Client: A tryptophan sits among aspartates and asparagines in a loop of my target, a predicted secreted protein from Kriegella aquimaris.

The target is: MGTLYFLNVEYTEKDSGKTIVLETVPFEFAVKLDENSTTGYLWEIAALPDHIKLVKKDLVLPKSRMAGATNSRIFEFSVKEKVAGRLGLNNCRPWDNNDIVDSFVLDFAIN

My starting antibody Fv is: VH: DVQLQESGPSLVKPSQTLSLTCSVTGDSISKRNWSWIRKFPGNRLEYMGYVNNFGITYYNPSLKSRISITRDTSKNQYYLDLNSVTTEDTATYYCANNSKGYWGQGTLVTVSA VL: DIVLTQSPATLSVTPGNSVSLSCRASQSVKIGLHWYQQKSHESPRLLIKAKEPRRSGIPSRFSGSGSGTDFTLSINSVETEDFGMYFCQQSKSNPDTFGGGTKLEIK

Predicted starting complex, target first:
């Protein structure tokens, strides 16, 4: 029986720099990153390999409305063909994309 | 303590390629976006393009068919190639990360027969 | 492209007086407007970046205001080292664009 890759794999800041080896496709995953709305820095896709498609981009508000709580930015991706390349995201201001304060990277490899 | 330094020819003939190097010290070019900006006679500034921290480029549409920006992370350098120059490309060329306020000293390139 | 129009083109001032330099955008840049100073034979110097605190080493007499399409750089009590060119720059929309500049000169 063929297994469909609809598993909800979620990567966070701790996973930045990992190499993801695509054993099978389709592969779906999310990247969830803290986003401090009070600073105006937003996560943006800055490098997107061929055959990786952004399916959804959402903002998840914190459950607590306490001061200092941050939002989570979620990017959902779908990969339908094996691919090698770098998925890169930058935390930058919408009025100055050269003002980067943080980055996230996943390296995709074909064994 | 970040420093940027442009290098390359000061005189280029029409129809040739203008090629410049920016050498960066005090920061890794793989961590930021790096730009080329030029200033024409008469004080007009033009943003030419950048290479981002992942090596992806953006070019001003006015230059898109003629411009190439590349980098060599092992040398901590990035480069400008501007093809098919004319006398209207005479300008002072700066390498920069303008959002951080890092600018080279600028290099005057004259395009003349 | 977003066009930035700076006025006046030249501003003559006696040291000690205060001045305001205007930058108007052809469409809203929200808060994505920055100010540079450039003296003869020098590279541009970033004075004020959007709504961020004044850059390190920039005298407190410089301040920026405005949002949307109308922006002002204010210089309280101009000093002799302040003479030179001032440019605004927007980074809201690619390509980044610069204003034509205001020359601040001694009266």
């Amino acid at each position: 029986m063929g297994t469909l890759y609809f598993l909800n794999v979620e990567y966070t800041e701790k996973d930045s720099g990992k190499t993801i080896v695509l054993e099978t496709v389709p592969f779906e995953f999310a990247v969830k990153l803290d986003e401090n709305s009070t600073t105006g820095y937003l996560w943006e896709i800055a490098a997107l390999p061929d055959h990786i498609k952004l399916v959804k981009k959402d903002l998840v508000l914190p459950k607590s409305r306490m001061a200092g709580a941050t939002n989570s930015r979620i990017f959902e991706f779908s990969v339908k063909e094996k691919v090698a390349g770098r998925l890169g995201l930058n935390n930058c201001r919408p009025w100055d994309n050269n003002d980067i304060v943080d980055s996230f990277v996943l390296d995709f490899a074909i064994n | 303590d970040v420093q940027l330094q442009e290098s390359g020819p000061s005189l280029v003939k029409p129809s040739q390629t203008l090629s410049l190097t920016c050498s960066v010290t005090g920061d890794s070019i793989s961590k930021r976006n790096w730009s080329w900006i030029r200033k024409f006679p008469g004080n007009r500034l033009e943003y030419m393009g950048y290479v981002n921290n992942f090596g992806i480029t953006y070019y001003n549409p006015s230059l898109k068919s003629r411009i190439s920006i590349t980098r060599d992370t092992s040398k901590n350098q990035y480069y400008l190639d501007l093809n098919s120059v004319t006398t209207e490309d005479t300008a002072t060329y700066y390498c920069a990360n303008n959002s951080k306020g890092y600018w080279g000293q600028g290099t005057l390139v004259t395009v003349s027969a | 492209d977003i066009v930035l129009t700076q006025s006046p083109a030249t501003l003559s001032v006696t040291p000690g007086n205060s001045v305001s330099l205007s930058c108007r955008a052809s469409q809203s840049v929200k808060i994505g407007l920055h100010w540079y100073q450039q003296k003869s034979h020098e590279s541009p110097r970033l004075l004020i970046k959007a709504k961020e605190p004044r850059r390190s080493g920039i005298p407190s007499r410089f301040s920026g205001s405005g949002s949307g399409t109308d922006f002002t750089l204010s210089i309280n009590s101009v000093e002799t080292e302040d003479f030179g060119m001032y440019f605004c720059q927007q980074s809201k929309s690619n390509p980044d664009t610069f204003g034509g500049g205001t020359k601040l000169e001694i009266k």

Consultant: That is target Trp95, numbering each chain sequentially rather than by an antibody scheme. Every structure and outcome here is computed, not measured in a lab. The light chain (LC) meets Trp95 and nearby charges, while the heavy chain (HC) reaches Asn97, Asn98 and the target's strands. Each mutant is compared with the working design, the best so far.

Client: Is binding preserved, improved or reduced following LC V29I?

Consultant: Preserved, by prediction, so the working design stands. Neither side chain keeps contact with the target, though LC Lys51 now rests on target Trp95.

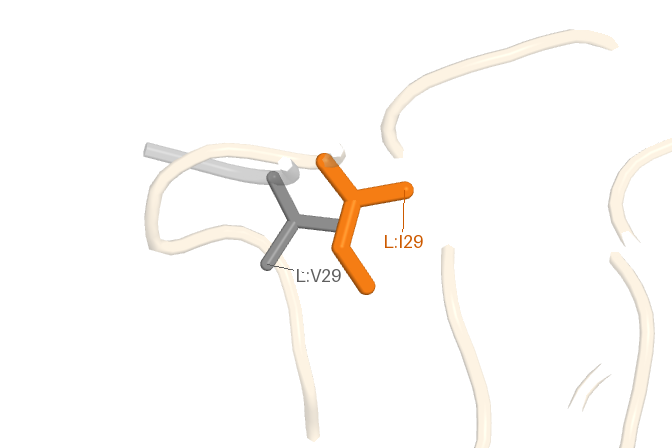
LC V29I, with the old side chain gray and the new orange; target residues, blue in these close-ups, are too distant to appear. These views use one predicted model apiece and draw its polar contacts as dashes; the text goes by what most predictions agree on, which may be fewer bonds.

Client: Following HC N52Q with LC I31K, K51A and S91T, how does the mutant compare?

Consultant: It is predicted to bind far worse, with no reliable placement. HC Asn52 and LC Ser91 normally hydrogen-bond to the backbone of target Ala46 and Trp95, respectively. Added length or branching could upset those bonds, but no substitution is isolated.

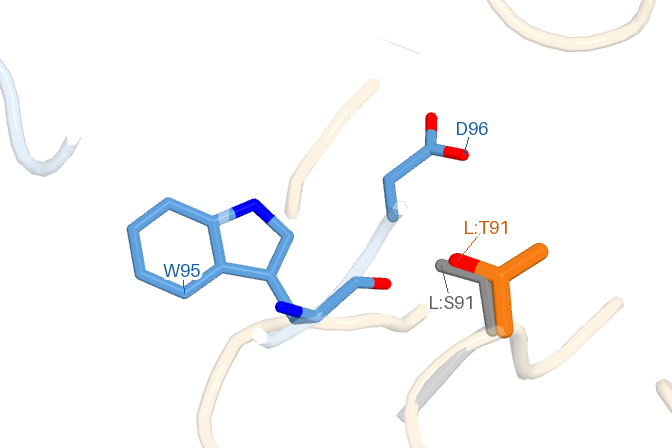
LC S91T overlaid on the earlier pose, beside target Trp95 and Asp96.

Client: Would HC N33K with N52W lose grip?

Consultant: Yes, its predicted grip loosens greatly, and its position becomes uncertain. The asparagines hydrogen-bond to target Asn98 and the Ala46 backbone, and larger replacements may not fit.

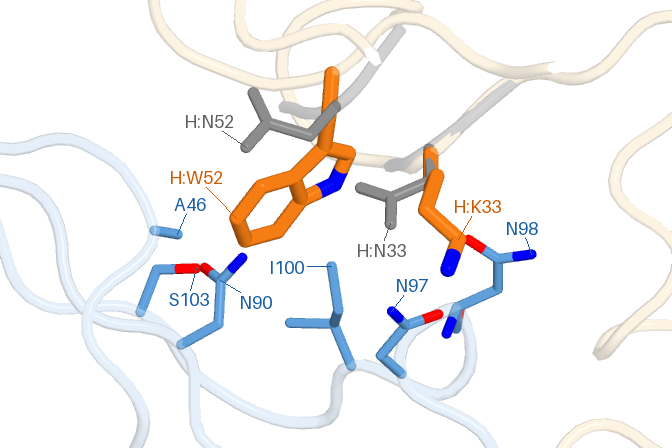
HC N33K and N52W overlaid on the earlier pose, near target Ala46, Asn97 and Asn98.

Client: What happens to binding with LC I31E?

Consultant: It improves in the prediction, and this becomes the working design. Glutamate lies against target Trp95 in CDR-L1, as isoleucine does, so the contacts leave the gain unexplained.

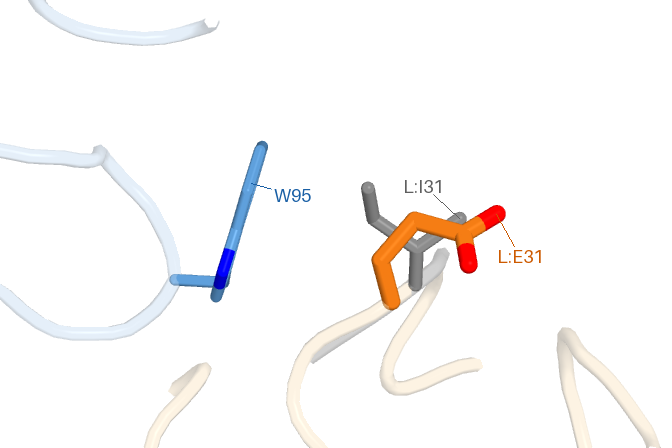
LC I31E beside target Trp95.

Client: How does HC F54D compare?

Consultant: Predicted binding is far worse, with no dependable pose. In CDR-H2, the phenylalanine covers target Ala46, Ala47, Arg86, Gly88, Leu89 and Val105. Aspartate probably cannot cover that largely nonpolar patch, and burying its charge would be costly.

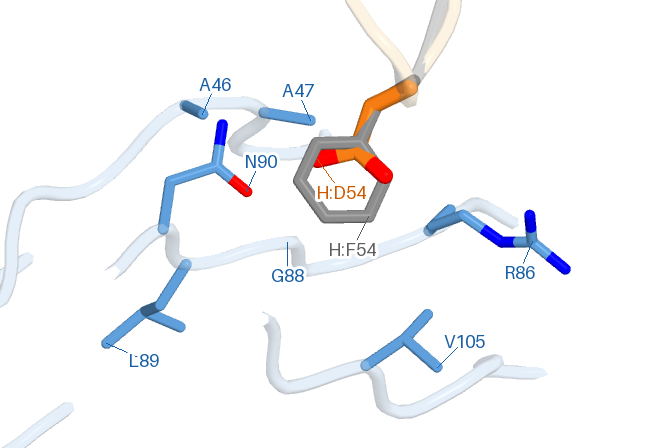
HC F54D overlaid on the earlier pose, near target Ala46, Ala47, Leu89 and Val105.

Client: Would HC I56V loosen the grip?

Consultant: No, the modelled grip tightens, and the substitution carries forward. Both side chains touch target Ala47. The smaller valine may fit more comfortably, though the contacts show no difference.

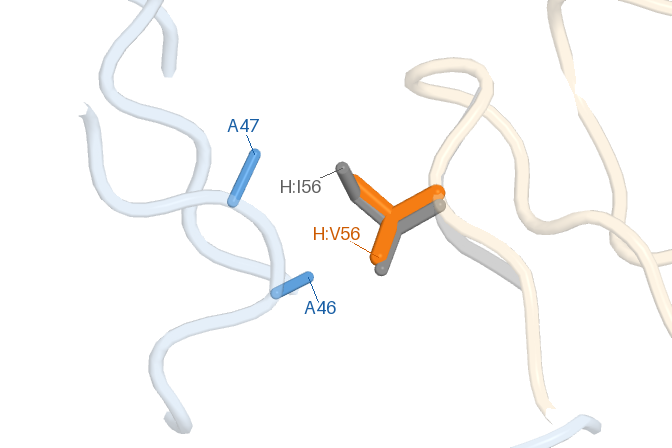
HC I56V beside target Ala46 and Ala47.

Client: Is binding preserved, improved or reduced with HC Y50W?

Consultant: Reduced, as modelled. Tyrosine grazes target Asn97 and Asn98, whereas tryptophan holds no lasting contact and may suit this polar edge poorly. HC Phe54 picks up target Asn90 without making up the loss.

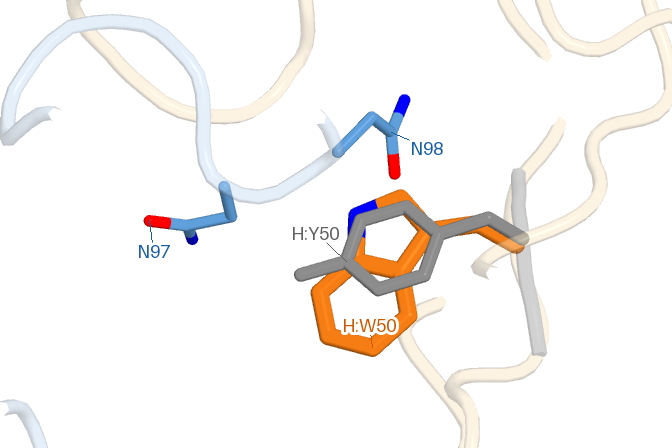
HC Y50W near target Asn97 and Asn98.

Client: How does HC N52Q with LC K51A, P53E and S91T compare?

Consultant: It is expected to bind far worse, and no trustworthy pose emerges. The backbone hydrogen bonds from HC Asn52 and LC Ser91 are again at stake. Three substitutions recur from an earlier mutant, so blame remains unassigned.

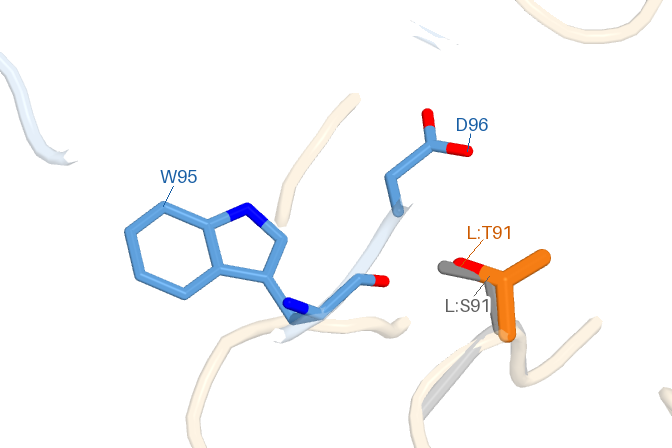
LC S91T on the earlier pose, near target Trp95 and Asp96.

Client: Would HC S35G and N52G with LC E31D and K51R lose grip?

Consultant: Yes, the computed grip is much looser. The glycines give up a faint touch on target Asn98 and the Ala46 hydrogen bond. LC Asp31, perhaps too short, loses target Trp95, although LC Arg51 reaches it.

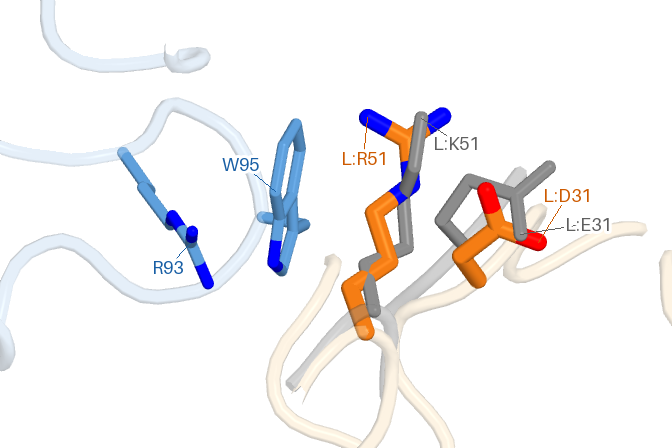
LC K51R and E31D near target Arg93 and Trp95.

Client: What becomes of binding with HC S99F plus LC G32H, K51H and K92V?

Consultant: It is predicted to fall. In CDR-H3, serine sits against target Asn98, but phenylalanine only brushes it and Asp96. LC His32 settles on target Trp95, while LC positions 51 and 92 lose Arg93 and Trp95, respectively. Any of these could contribute.

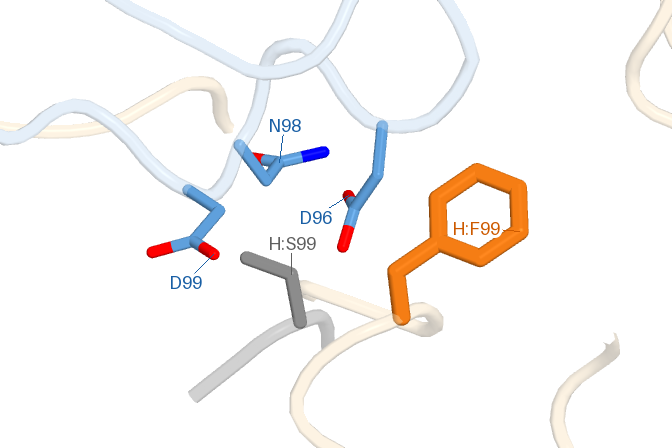
HC S99F near target Asp96, Asn98 and Asp99.

Client: How does HC S99I with LC S91L compare?

Consultant: It binds worse in the prediction. Isoleucine extends the contact from target Asn98 to Asp96 and Asp99, while leucine keeps Asp96 but drops the Trp95 backbone bond. Extra hydrocarbon against charged groups may cost more than it gains.

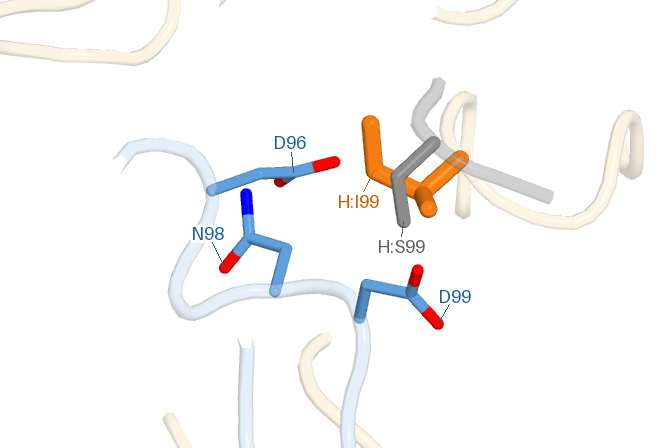
HC S99I beside target Asp96, Asn98 and Asp99.

Client: Would HC N52A and S99F with LC E31K and K51R lose grip?

Consultant: Yes, the expected grip is far weaker, with no clear pose. Alanine cannot make asparagine's side-chain bond to target Ala46, and phenylalanine may crowd Asn98. The LC substitutions near target Trp95 and Arg93 cannot be judged separately.

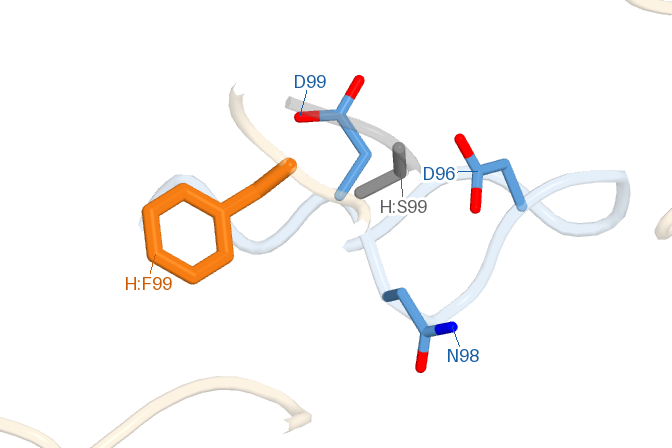
HC S99F overlaid on the earlier pose, near target Asp96, Asn98 and Asp99.

Client: Is binding preserved, improved or reduced following LC K51Q?

Consultant: Predicted binding is preserved, and the working design stays. This CDR-L2 position trades a marginal contact with target Arg93 for one with Trp95, so its positive charge seems dispensable.

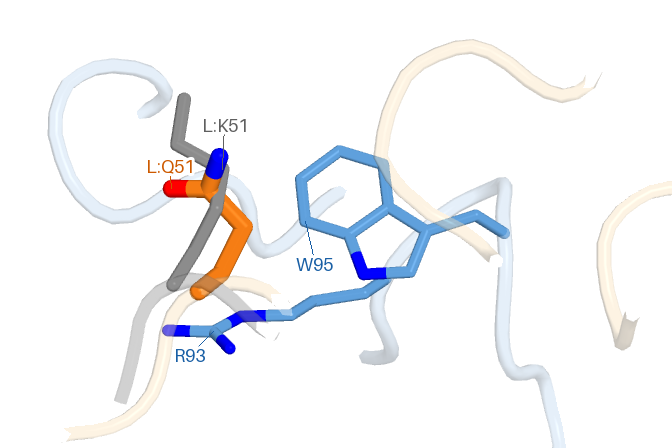
LC K51Q near target Arg93 and Trp95.

Client: How does LC K51A alone compare?

Consultant: It is modelled to bind comparably and is not kept. Alanine also meets target Trp95. HC Asn33 gains a bond to the target Asn97 backbone and HC Asn53 reaches Ile100, while LC Ser91 leaves Asp96. K51A by itself therefore seems unlikely to explain the earlier losses.

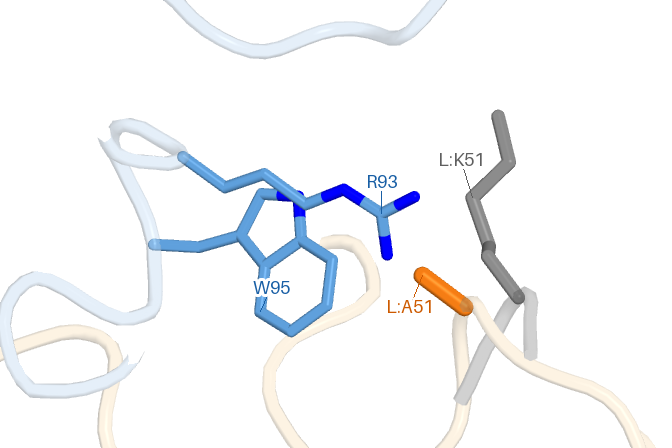
LC K51A near target Arg93 and Trp95.

Client: Would LC P53E with K92L lose grip?

Consultant: No, the predicted grip tightens, and both join the working design. Where proline makes no regular contact, glutamate forms a salt bridge with target Arg93. Leucine replaces lysine against target Trp95, plausibly a better partner for the ring. LC Glu52 also stops sitting near the like charge of target Asp99. Neither substitution can take sole credit.

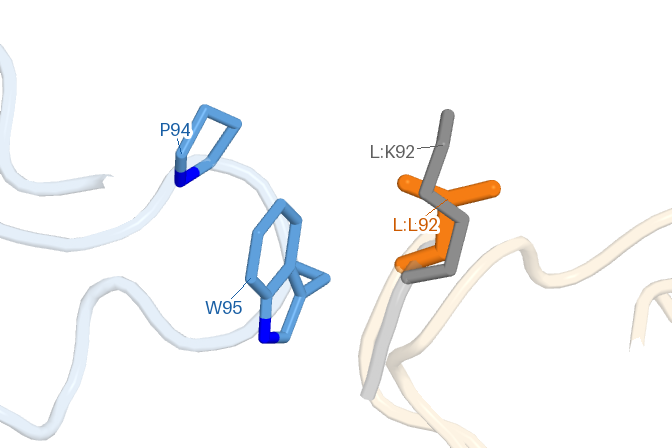
LC K92L beside target Pro94 and Trp95.

Client: What happens to binding with HC K31H, N33L and F54M plus LC E31T?

Consultant: It drops sharply in the prediction, leaving no credible pose. Leucine cannot supply HC Asn33's hydrogen bonds to target Asn97 and Asn98, and methionine lacks the flat ring covering the strands. Contacts with target Ile100 and Trp95 are also at risk, so the cause is unresolved.

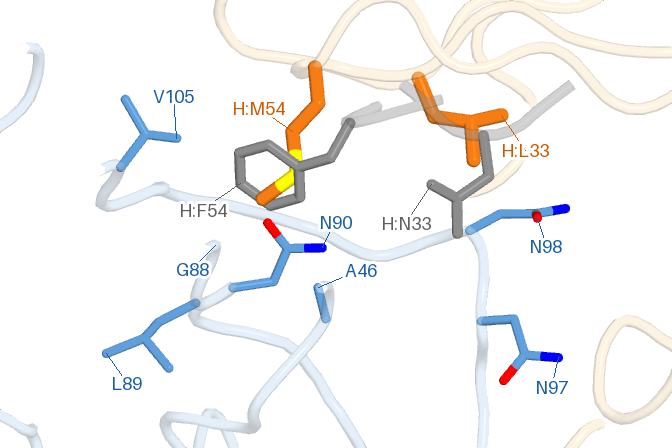
HC F54M and N33L overlaid on the earlier pose, near target Ala46, Val105, Asn97 and Asn98.

Client: How does LC K30M, E31K, S91V and P95I compare?

Consultant: It is predicted to bind better and becomes the working design. Methionine adds contact with target Trp95, and LC Lys31 keeps glutamate's contact there despite the opposite charge. Valine gives up serine's backbone bond and rests on target Asp96, while LC position 95 stays off the target. Elsewhere, LC Asn94 hydrogen-bonds to target Asn97, and HC Lys100 loses a salt bridge to Asp99. More nonpolar cover on the tryptophan may help, but the substitutions are not separated.

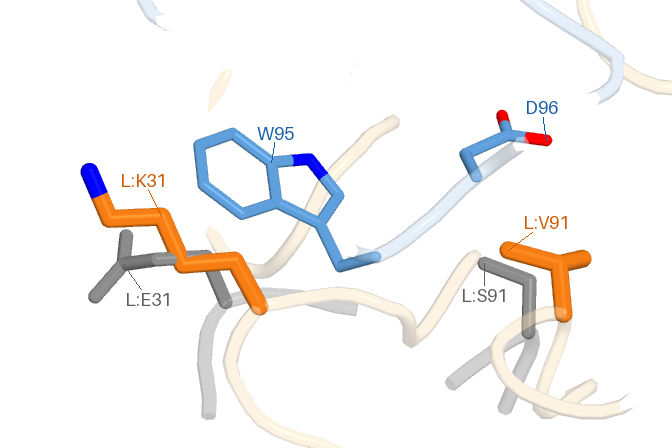
LC S91V and E31K beside target Trp95 and Asp96.

Client: Which design is best overall?

Consultant: That one, predicted to bind far better than the start, with a confidently modelled interface. It carries HC I56V and LC K30M, I31K, P53E, S91V, K92L and P95I.

Its sequence is: VH: DVQLQESGPSLVKPSQTLSLTCSVTGDSISKRNWSWIRKFPGNRLEYMGYVNNFGVTYYNPSLKSRISITRDTSKNQYYLDLNSVTTEDTATYYCANNSKGYWGQGTLVTVSA VL: DIVLTQSPATLSVTPGNSVSLSCRASQSVMKGLHWYQQKSHESPRLLIKAKEERRSGIPSRFSGSGSGTDFTLSINSVETEDFGMYFCQQVLSNIDTFGGGTKLEIK

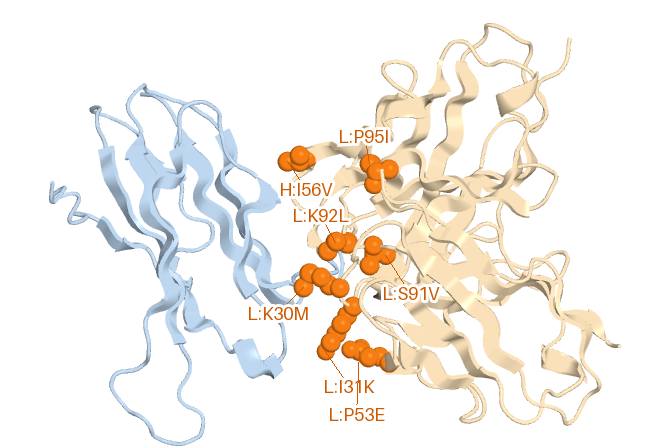
The final complex, with the target pale blue, the binder pale orange and side chains that differ from the start as orange spheres.

Client: What does this target want from a binder?

Consultant: On the target's strands, the predictions favor phenylalanine at HC 54 and valine at HC 56, with HC Asn53 hydrogen-bonding to target Asn90 and Ser103. They favor keeping HC Asn52 for the target Ala46 backbone and HC Asn33 for Asn97 and Asn98, although neither is tested alone.

Around target Trp95, they favor side chains with enough hydrocarbon to lie against the ring, as in LC Met30, Lys31 and Leu92. Nearby, LC Glu53 and Lys49 complement the charges of target Arg93 and Asp99. LC 51 is tolerant, and LC 91 can do without its hydrogen bond in the final setting.

They disfavor aspartate at HC 54, tryptophan at HC 50 and, less certainly, bulky nonpolar side chains at HC 99, where a small serine seems to suit the target's polar loop.